# Mutating a minibinder against a clostridial DUF2577 protein

The target was a DUF2577 family protein from Clostridium.

Target sequence: MSFGVGIAKLLNERNNIPQQFSVLGTVISLKPLKVSIYDGAYILDEATDYVCQSLRTIKGTIKISPFSDSSGDSHNVDNTFEITRDLKVGDTVLCIPTENSRYIIVDKVV

Starting binder: SNSKSKSSKESSEDSKKELFKEIKDAVKPFIKELMKEGSEDEIHAKKEQLMEELKEHLPPNSNILDMIKRMFDYLYEKSKKKKKAQ

Structure prediction before any mutation:
Amino acid sequence: MSFGVGIAKLLNERNNIPQQFSVLGTVISLKPLKVSIYDGAYILDEATDYVCQSLRTIKGTIKISPFSDSSGDSHNVDNTFEITRDLKVGDTVLCIPTENSRYIIVDKVV
Amino acid sequence: SNSKSKSSKESSEDSKKELFKEIKDAVKPFIKELMKEGSEDEIHAKKEQLMEELKEHLPPNSNILDMIKRMFDYLYEKSKKKKKAQ
Repeated sequence: MSFGVGIAKLLNERNNIPQQFSVLGTVISLKPLKVSIYDGAYILDEATDYVCQSLRTIKGTIKISPFSDSSGDSHNVDNTFEITRDLKVGDTVLCIPTENSRYIIVDKVV
Repeated sequence: SNSKSKSSKESSEDSKKELFKEIKDAVKPFIKELMKEGSEDEIHAKKEQLMEELKEHLPPNSNILDMIKRMFDYLYEKSKKKKKAQ
């Protein structure tokens, strides 16, 4: 009648439900990133789980030949860029299970 | 054996949610009792004992062990921060 045996009994009655499907999580912290799934029963974090680049500052290079806007002004882009995701505590994110009980935190869901 | 299973119709996701909530609701008080009297070393030993007991009574290769370990660690750290903030 130990605590661990009680938890094992609970799990065995539920047939050790495997993680098989994506879930929605709620952002509970940004720095560090933490996401609550199962109503706070399980917490994902960026130290243990995976975070898709779409949730991070996306950096890259872009080259666009000169073009004119509707006002006739000339523009070109031949440089690096950064795109920052507007993620907030309380936002909903898609989380996909992977091996070793870890999750991939994919993107914000609106 | 499973001669009487809960057959109420819920999605697989709702069943996982309820299971993890029940585990969380059991683990939280266990941690609080440990923190009343236990040192850090004693609490760590109890966590390892819990993991070994689960391992003995669950199928091999169960990912749920890692999930429970992470849940325990999170709840423990949260409880430590709450106690320190008092």

All structures and changes in binding described here were predicted by computation, and none was measured.

1. Together, the binder mutations F30->Y, H57->N and N63->R were predicted to enhance affinity. In helix 3, R63 traded a backbone hydrogen bond to target S101 for hydrogen bonds to target Q20 and the T98 backbone, plausibly through its longer reach. Y30 still lay against target F3, while N57 kept its backbone bond to target N12 but left A8. This mutant became the template, the design on which further mutations were made.

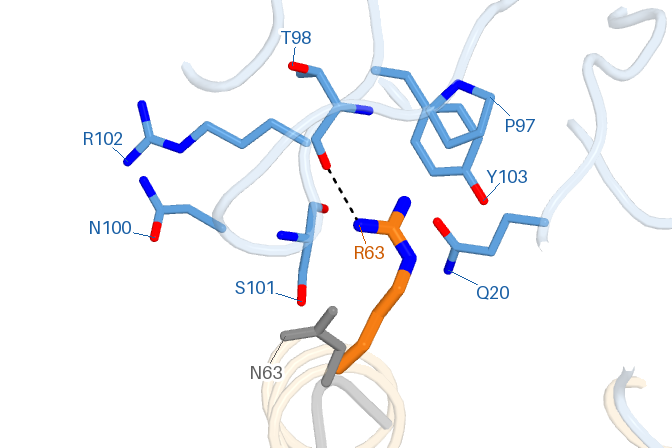
N63->R near target Q20, T98 and S101, with the old side chain gray, the new one orange and target residues blue. In every panel, a dashed line is a polar contact in that particular model; the text counts only contacts that most of the models share.

2. With K24->Q, D66->N and M71->Q, predicted binding strength was lower than for the template. K24 had bonded to the backbone of target G40 and rested on A41, whereas the other two residues only grazed the target. The mutant could not be placed reliably, so the cause remained uncertain.

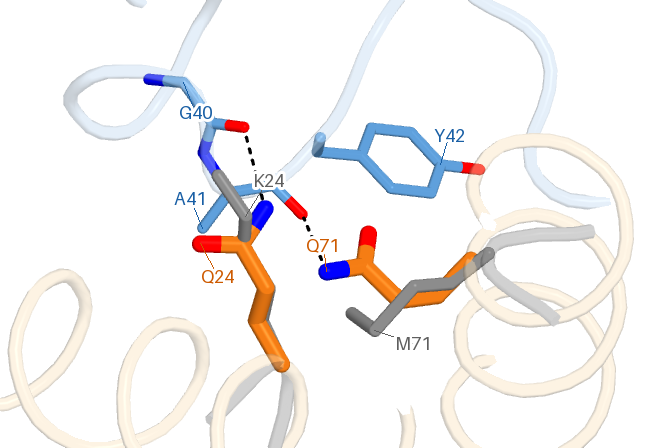
K24->Q and M71->Q near target G40, A41 and Y42.

3. Carrying I64->P and Y74->F, the binder formed a weaker modelled interaction than the template did. P64 still met target L11, and F74 added target I28 to its contact with I43. The contacts explained little, but proline lacks a backbone amide hydrogen and may have destabilized helix 3.

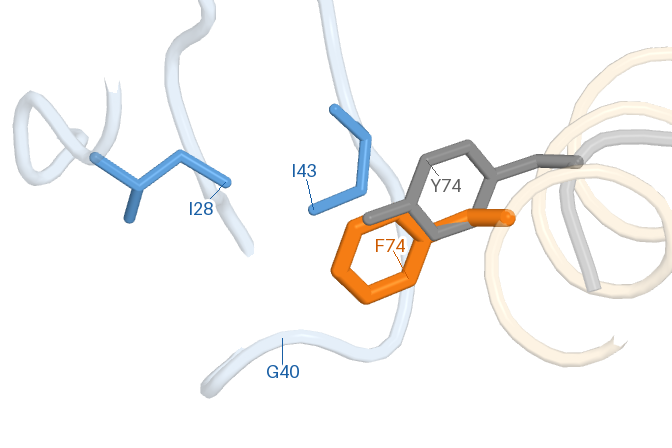
Y74->F near target I28, G40 and I43.

4. With Y30->W, L54->E and R70->H made, recognition of the target was expected to deteriorate sharply. No dependable complex emerged. Glutamate put a charge where L54 had covered the nonpolar target residues I7 and A8. Histidine was probably too short to preserve R70's salt bridge to target D49 and its hydrogen bonds to Y42 and nearby target backbone.

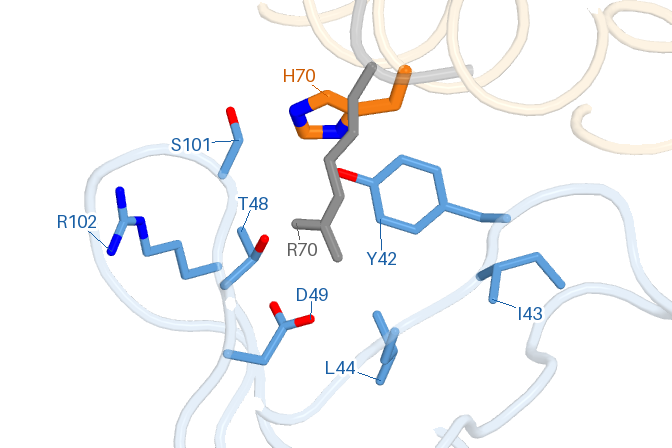
R70->H, laid onto the template's pose, near target Y42, T48 and D49.

5. For K17->E, L65->V and D66->N, the predicted verdict was an improved binder. E17 sat near the like charge of target D39, normally a penalty, but binder K21 gained a salt bridge to that aspartate and may have compensated. V65 made no lasting target contact, and N66 only brushed target S101. All three mutations entered the template.

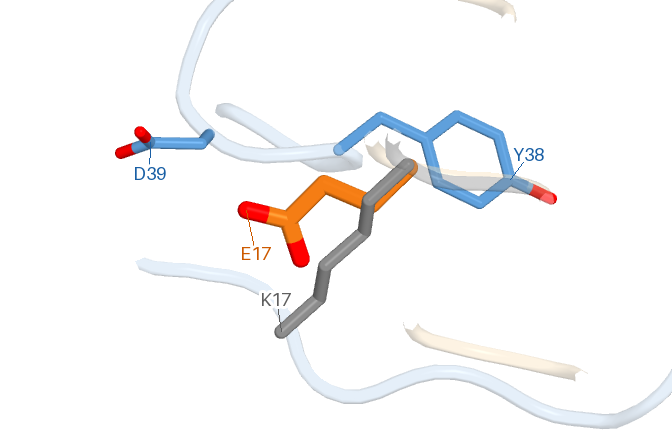
K17->E beside target Y38 and D39.

6. The short version for F20->Y, E53->D and L54->I was much worse predicted binding. In helix 2, the shorter D53 kept its hydrogen bond to target S2 but lost the one to the G4 backbone. I54 touched target G4 and I7 instead of I7 and A8, while Y20 stayed on target Y38. These modest shifts suggested a demanding fit but did not fully explain so large a loss.

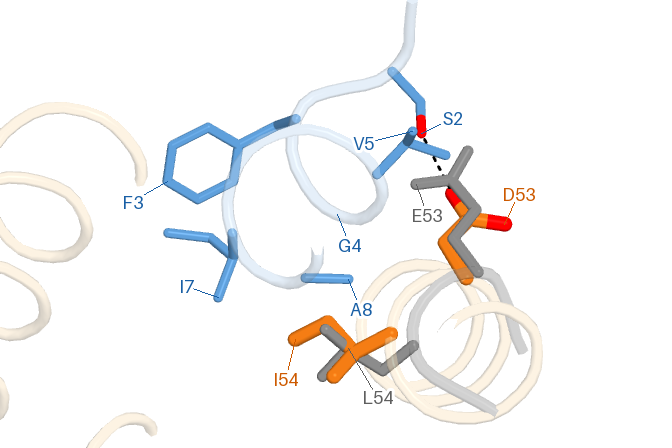
E53->D and L54->I near target S2, G4, I7 and A8.

7. The pair L19->E and L50->Y was computed to reduce affinity greatly. L19 had lain against target L11 and R14, and L50 against target F3. Charge at one site or extra bulk at the other may have spoiled this packing, although there was no trustworthy pose to inspect.

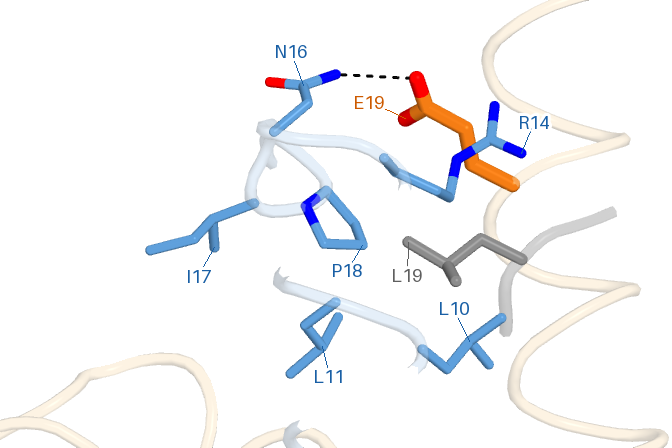
L19->E near target L10, L11 and R14.

8. For E22->Y, K24->E and Y30->M, modelled binding strength fell far below the template's, and the binder's placement was uncertain. The mutations removed E22's salt bridge to target R14, the lysine that bonded to the backbone of target G40, and the ring against target F3. Any of these losses could have mattered.

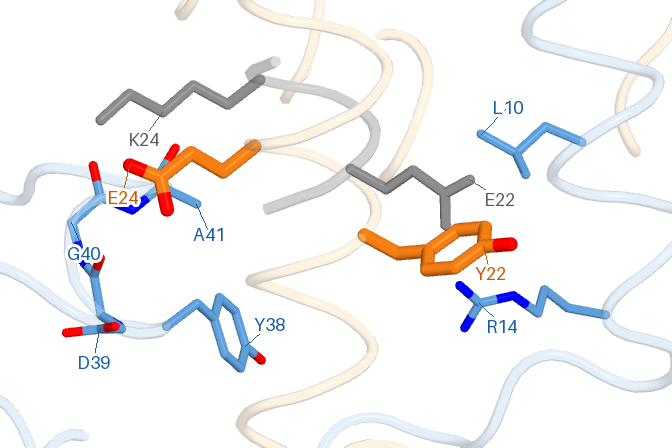
E22->Y and K24->E, laid onto the template's pose, near target R14, D39 and G40.

9. Carrying K16->N and I68->W, the binder was predicted to interact far more weakly than the template. K16 had touched target P18 and Y38 and bonded to the Q19 backbone, a span that asparagine probably could not cover. I68 had scarcely reached the target, so tryptophan may have crowded the binder's own helices. No reliable structure supported either inference.

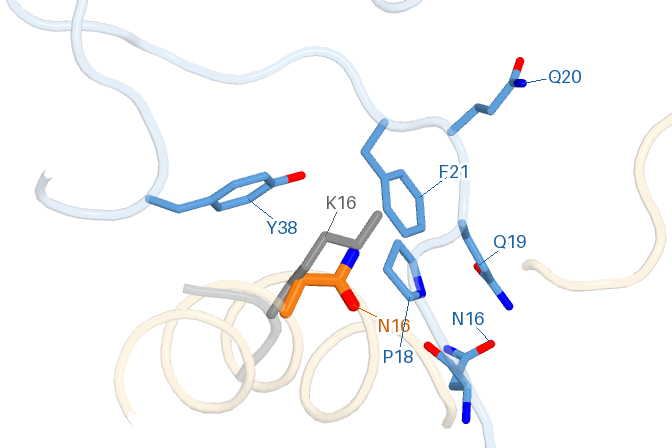
K16->N near target P18, Q19 and Y38.

10. Once F20->Y, Y30->L and E53->Q were made, predicted recognition deteriorated severely, leaving no convincing pose. The old residues had met target Y38, F3, and S2 with G4, respectively. As in mutant 6, F20->Y accompanied a replacement of E53, so their effects could not be separated.

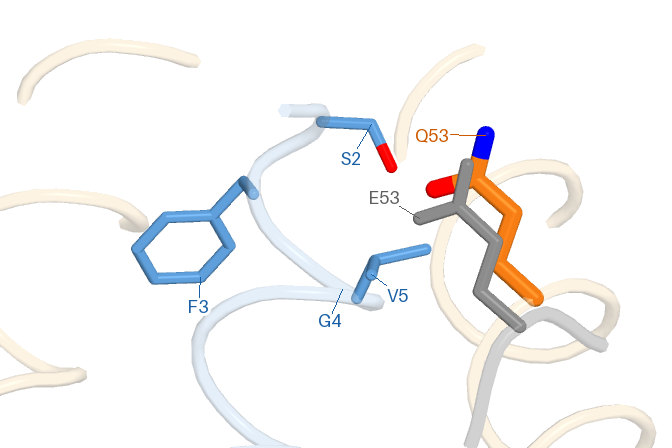
E53->Q, laid onto the template's pose, near target S2, F3 and G4.

11. The computed verdict on S15->L, E22->K and N66->Q was an impaired binder. K22 still touched target L10, but the salt bridge to target R14 gave way to neighbouring positive charges. This repulsion seemed the likeliest cause, since L15 and Q66 hardly engaged the target.

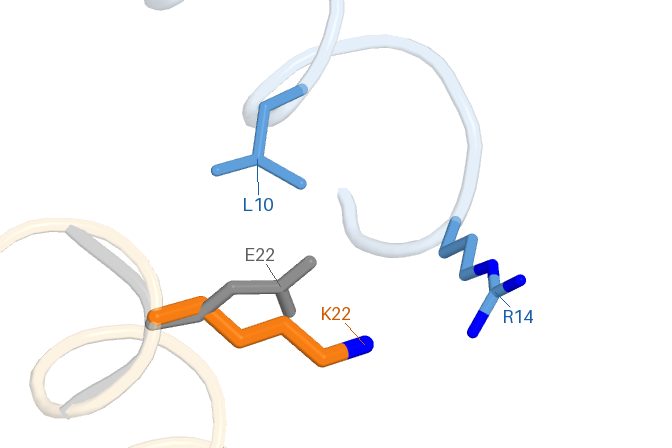
E22->K beside target L10 and R14.

12. In short, K21->Q, L58->A and P60->E gave better predicted binding. Q21 exchanged the salt bridge to target D39 for hydrogen bonds to the backbone of target Y38 and D39. In the binder's loop, A58 retained target A8 and L11, and E60 had no stable partner. Nearby binder N61 gained contacts with target L11 and N12, perhaps because the loop had resettled. This mutant became the template.

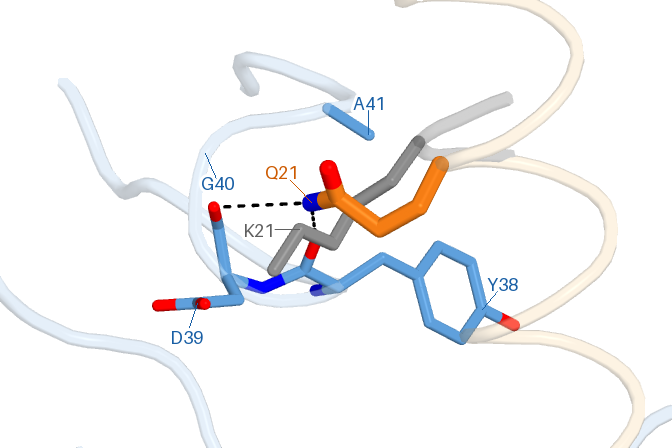
K21->Q near target Y38, D39 and A41.

13. The combination of S15->Q and K16->M was modelled as affinity-enhancing. Q15 reached target I17, where serine had made no consistent contact. M16 gave up lysine's bond to the target Q19 backbone but nestled among target I17, Q19, F21 and Y38. A long, uncharged side chain plausibly suited this largely nonpolar patch. Both mutations were carried forward.

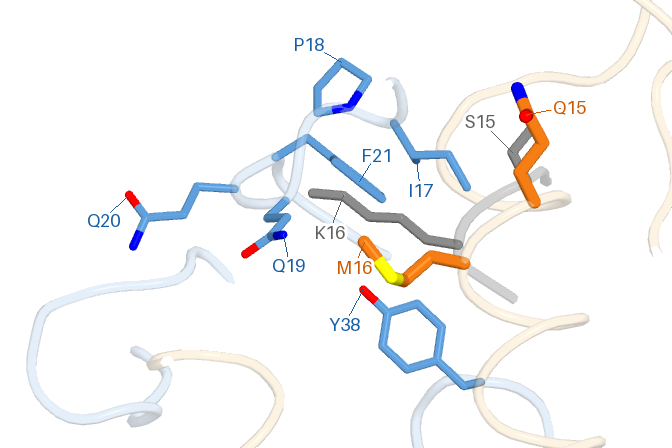
K16->M and S15->Q near target I17, Q19, F21 and Y38.

14. With K4->L, E13->Y and M67->Y, predicted binding strength was about level with the template's. Y13 spread from target V23 onto F21 and Y38, Y67 added hydrogen bonds to target S101 and Y103, and L4 stayed off the interface. Losses elsewhere, including binder Q15's contact with target I17, may have offset these gains. The template was left unchanged.

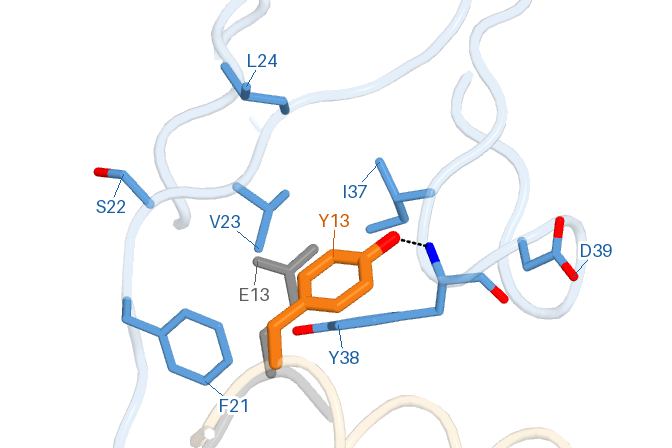
E13->Y near target F21, V23 and Y38.

15. Carrying E22->A, R63->G and R70->Y, the binder formed a far weaker computed interaction than the template. A22 lost the salt bridge to target R14, and G63 lost target Q20 and T98. Y70 lay against target S101 and R102, without arginine's hydrogen bonds or its bridge to target D49. Stripping several polar anchors at once probably caused the drop.

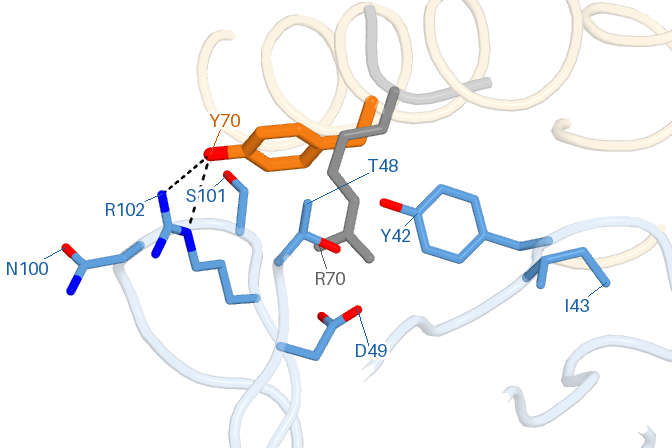
R70->Y near target Y42, D49, S101 and R102.

16. With F20->L and N61->M made, recognition was expected to improve. L20 kept the contact with target Y38. M61 gave up hydrogen bonds to target N12, N15 and Q19 and rested against L11 and N15, while binder R63 gained a backbone bond to target Q19. Nonpolar packing may have outweighed the lost bonds, but neither mutation was tested alone. Both were kept.

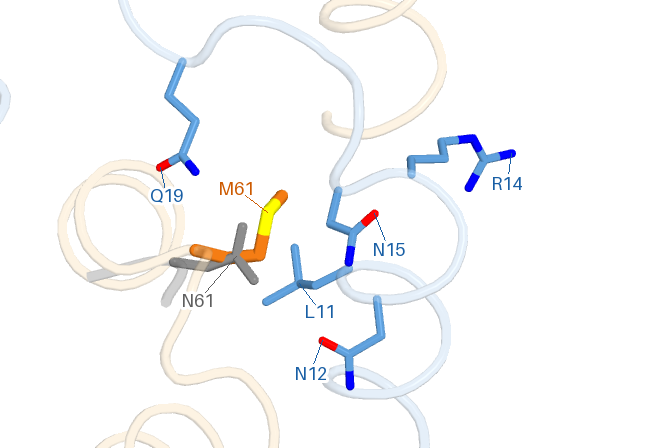
N61->M near target L11, N12, N15 and Q19.

Mutant 16 was the best design overall, with a confidently modelled interface and far better predicted binding than the start. It carried S15->Q, K16->M, K17->E, F20->L, K21->Q, F30->Y, H57->N, L58->A, P60->E, N61->M, N63->R, L65->V and D66->N.

Final binder: SNSKSKSSKESSEDQMEELLQEIKDAVKPYIKELMKEGSEDEIHAKKEQLMEELKENAPEMSRIVNMIKRMFDYLYEKSKKKKKAQ

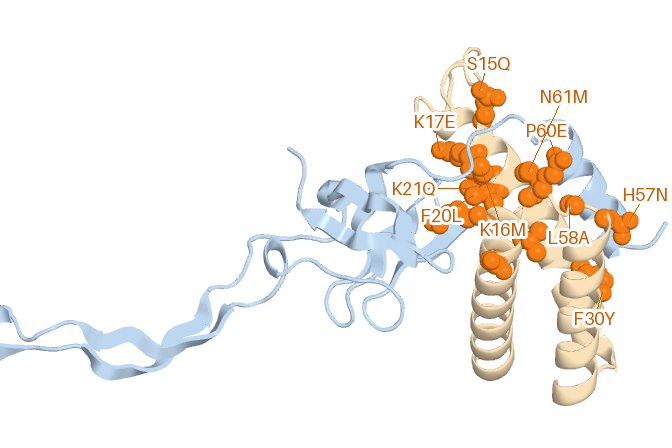
The final complex, with the target pale blue, the binder pale orange and side chains that differ from the start as orange spheres.

Because mutations always came in groups, the preferences of single positions remained inferences. The predictions favored nonpolar cover for the target helix bearing F3, I7, A8 and L11, supplied by binder L19, Y30, L50, L54, M61 and I64. They also favored methionine at binder position 16 and leucine at 20 against the patch around target Y38.

Around this packing, the favored designs held well-placed polar groups: binder E22 opposite target R14, E53 at target S2 and G4, and Q21 on the backbone of target Y38 and D39. Long arginines at binder positions 63 and 70 reached target Q20 and T98, and Y42 and D49, respectively. The predictions went against mutants that put charge at binder positions 19 or 54, reversed it at 22, replaced E53 or R70, added bulk at 50 or 68, or placed proline in helix 3. Extra contacts alone did not guarantee better predicted binding.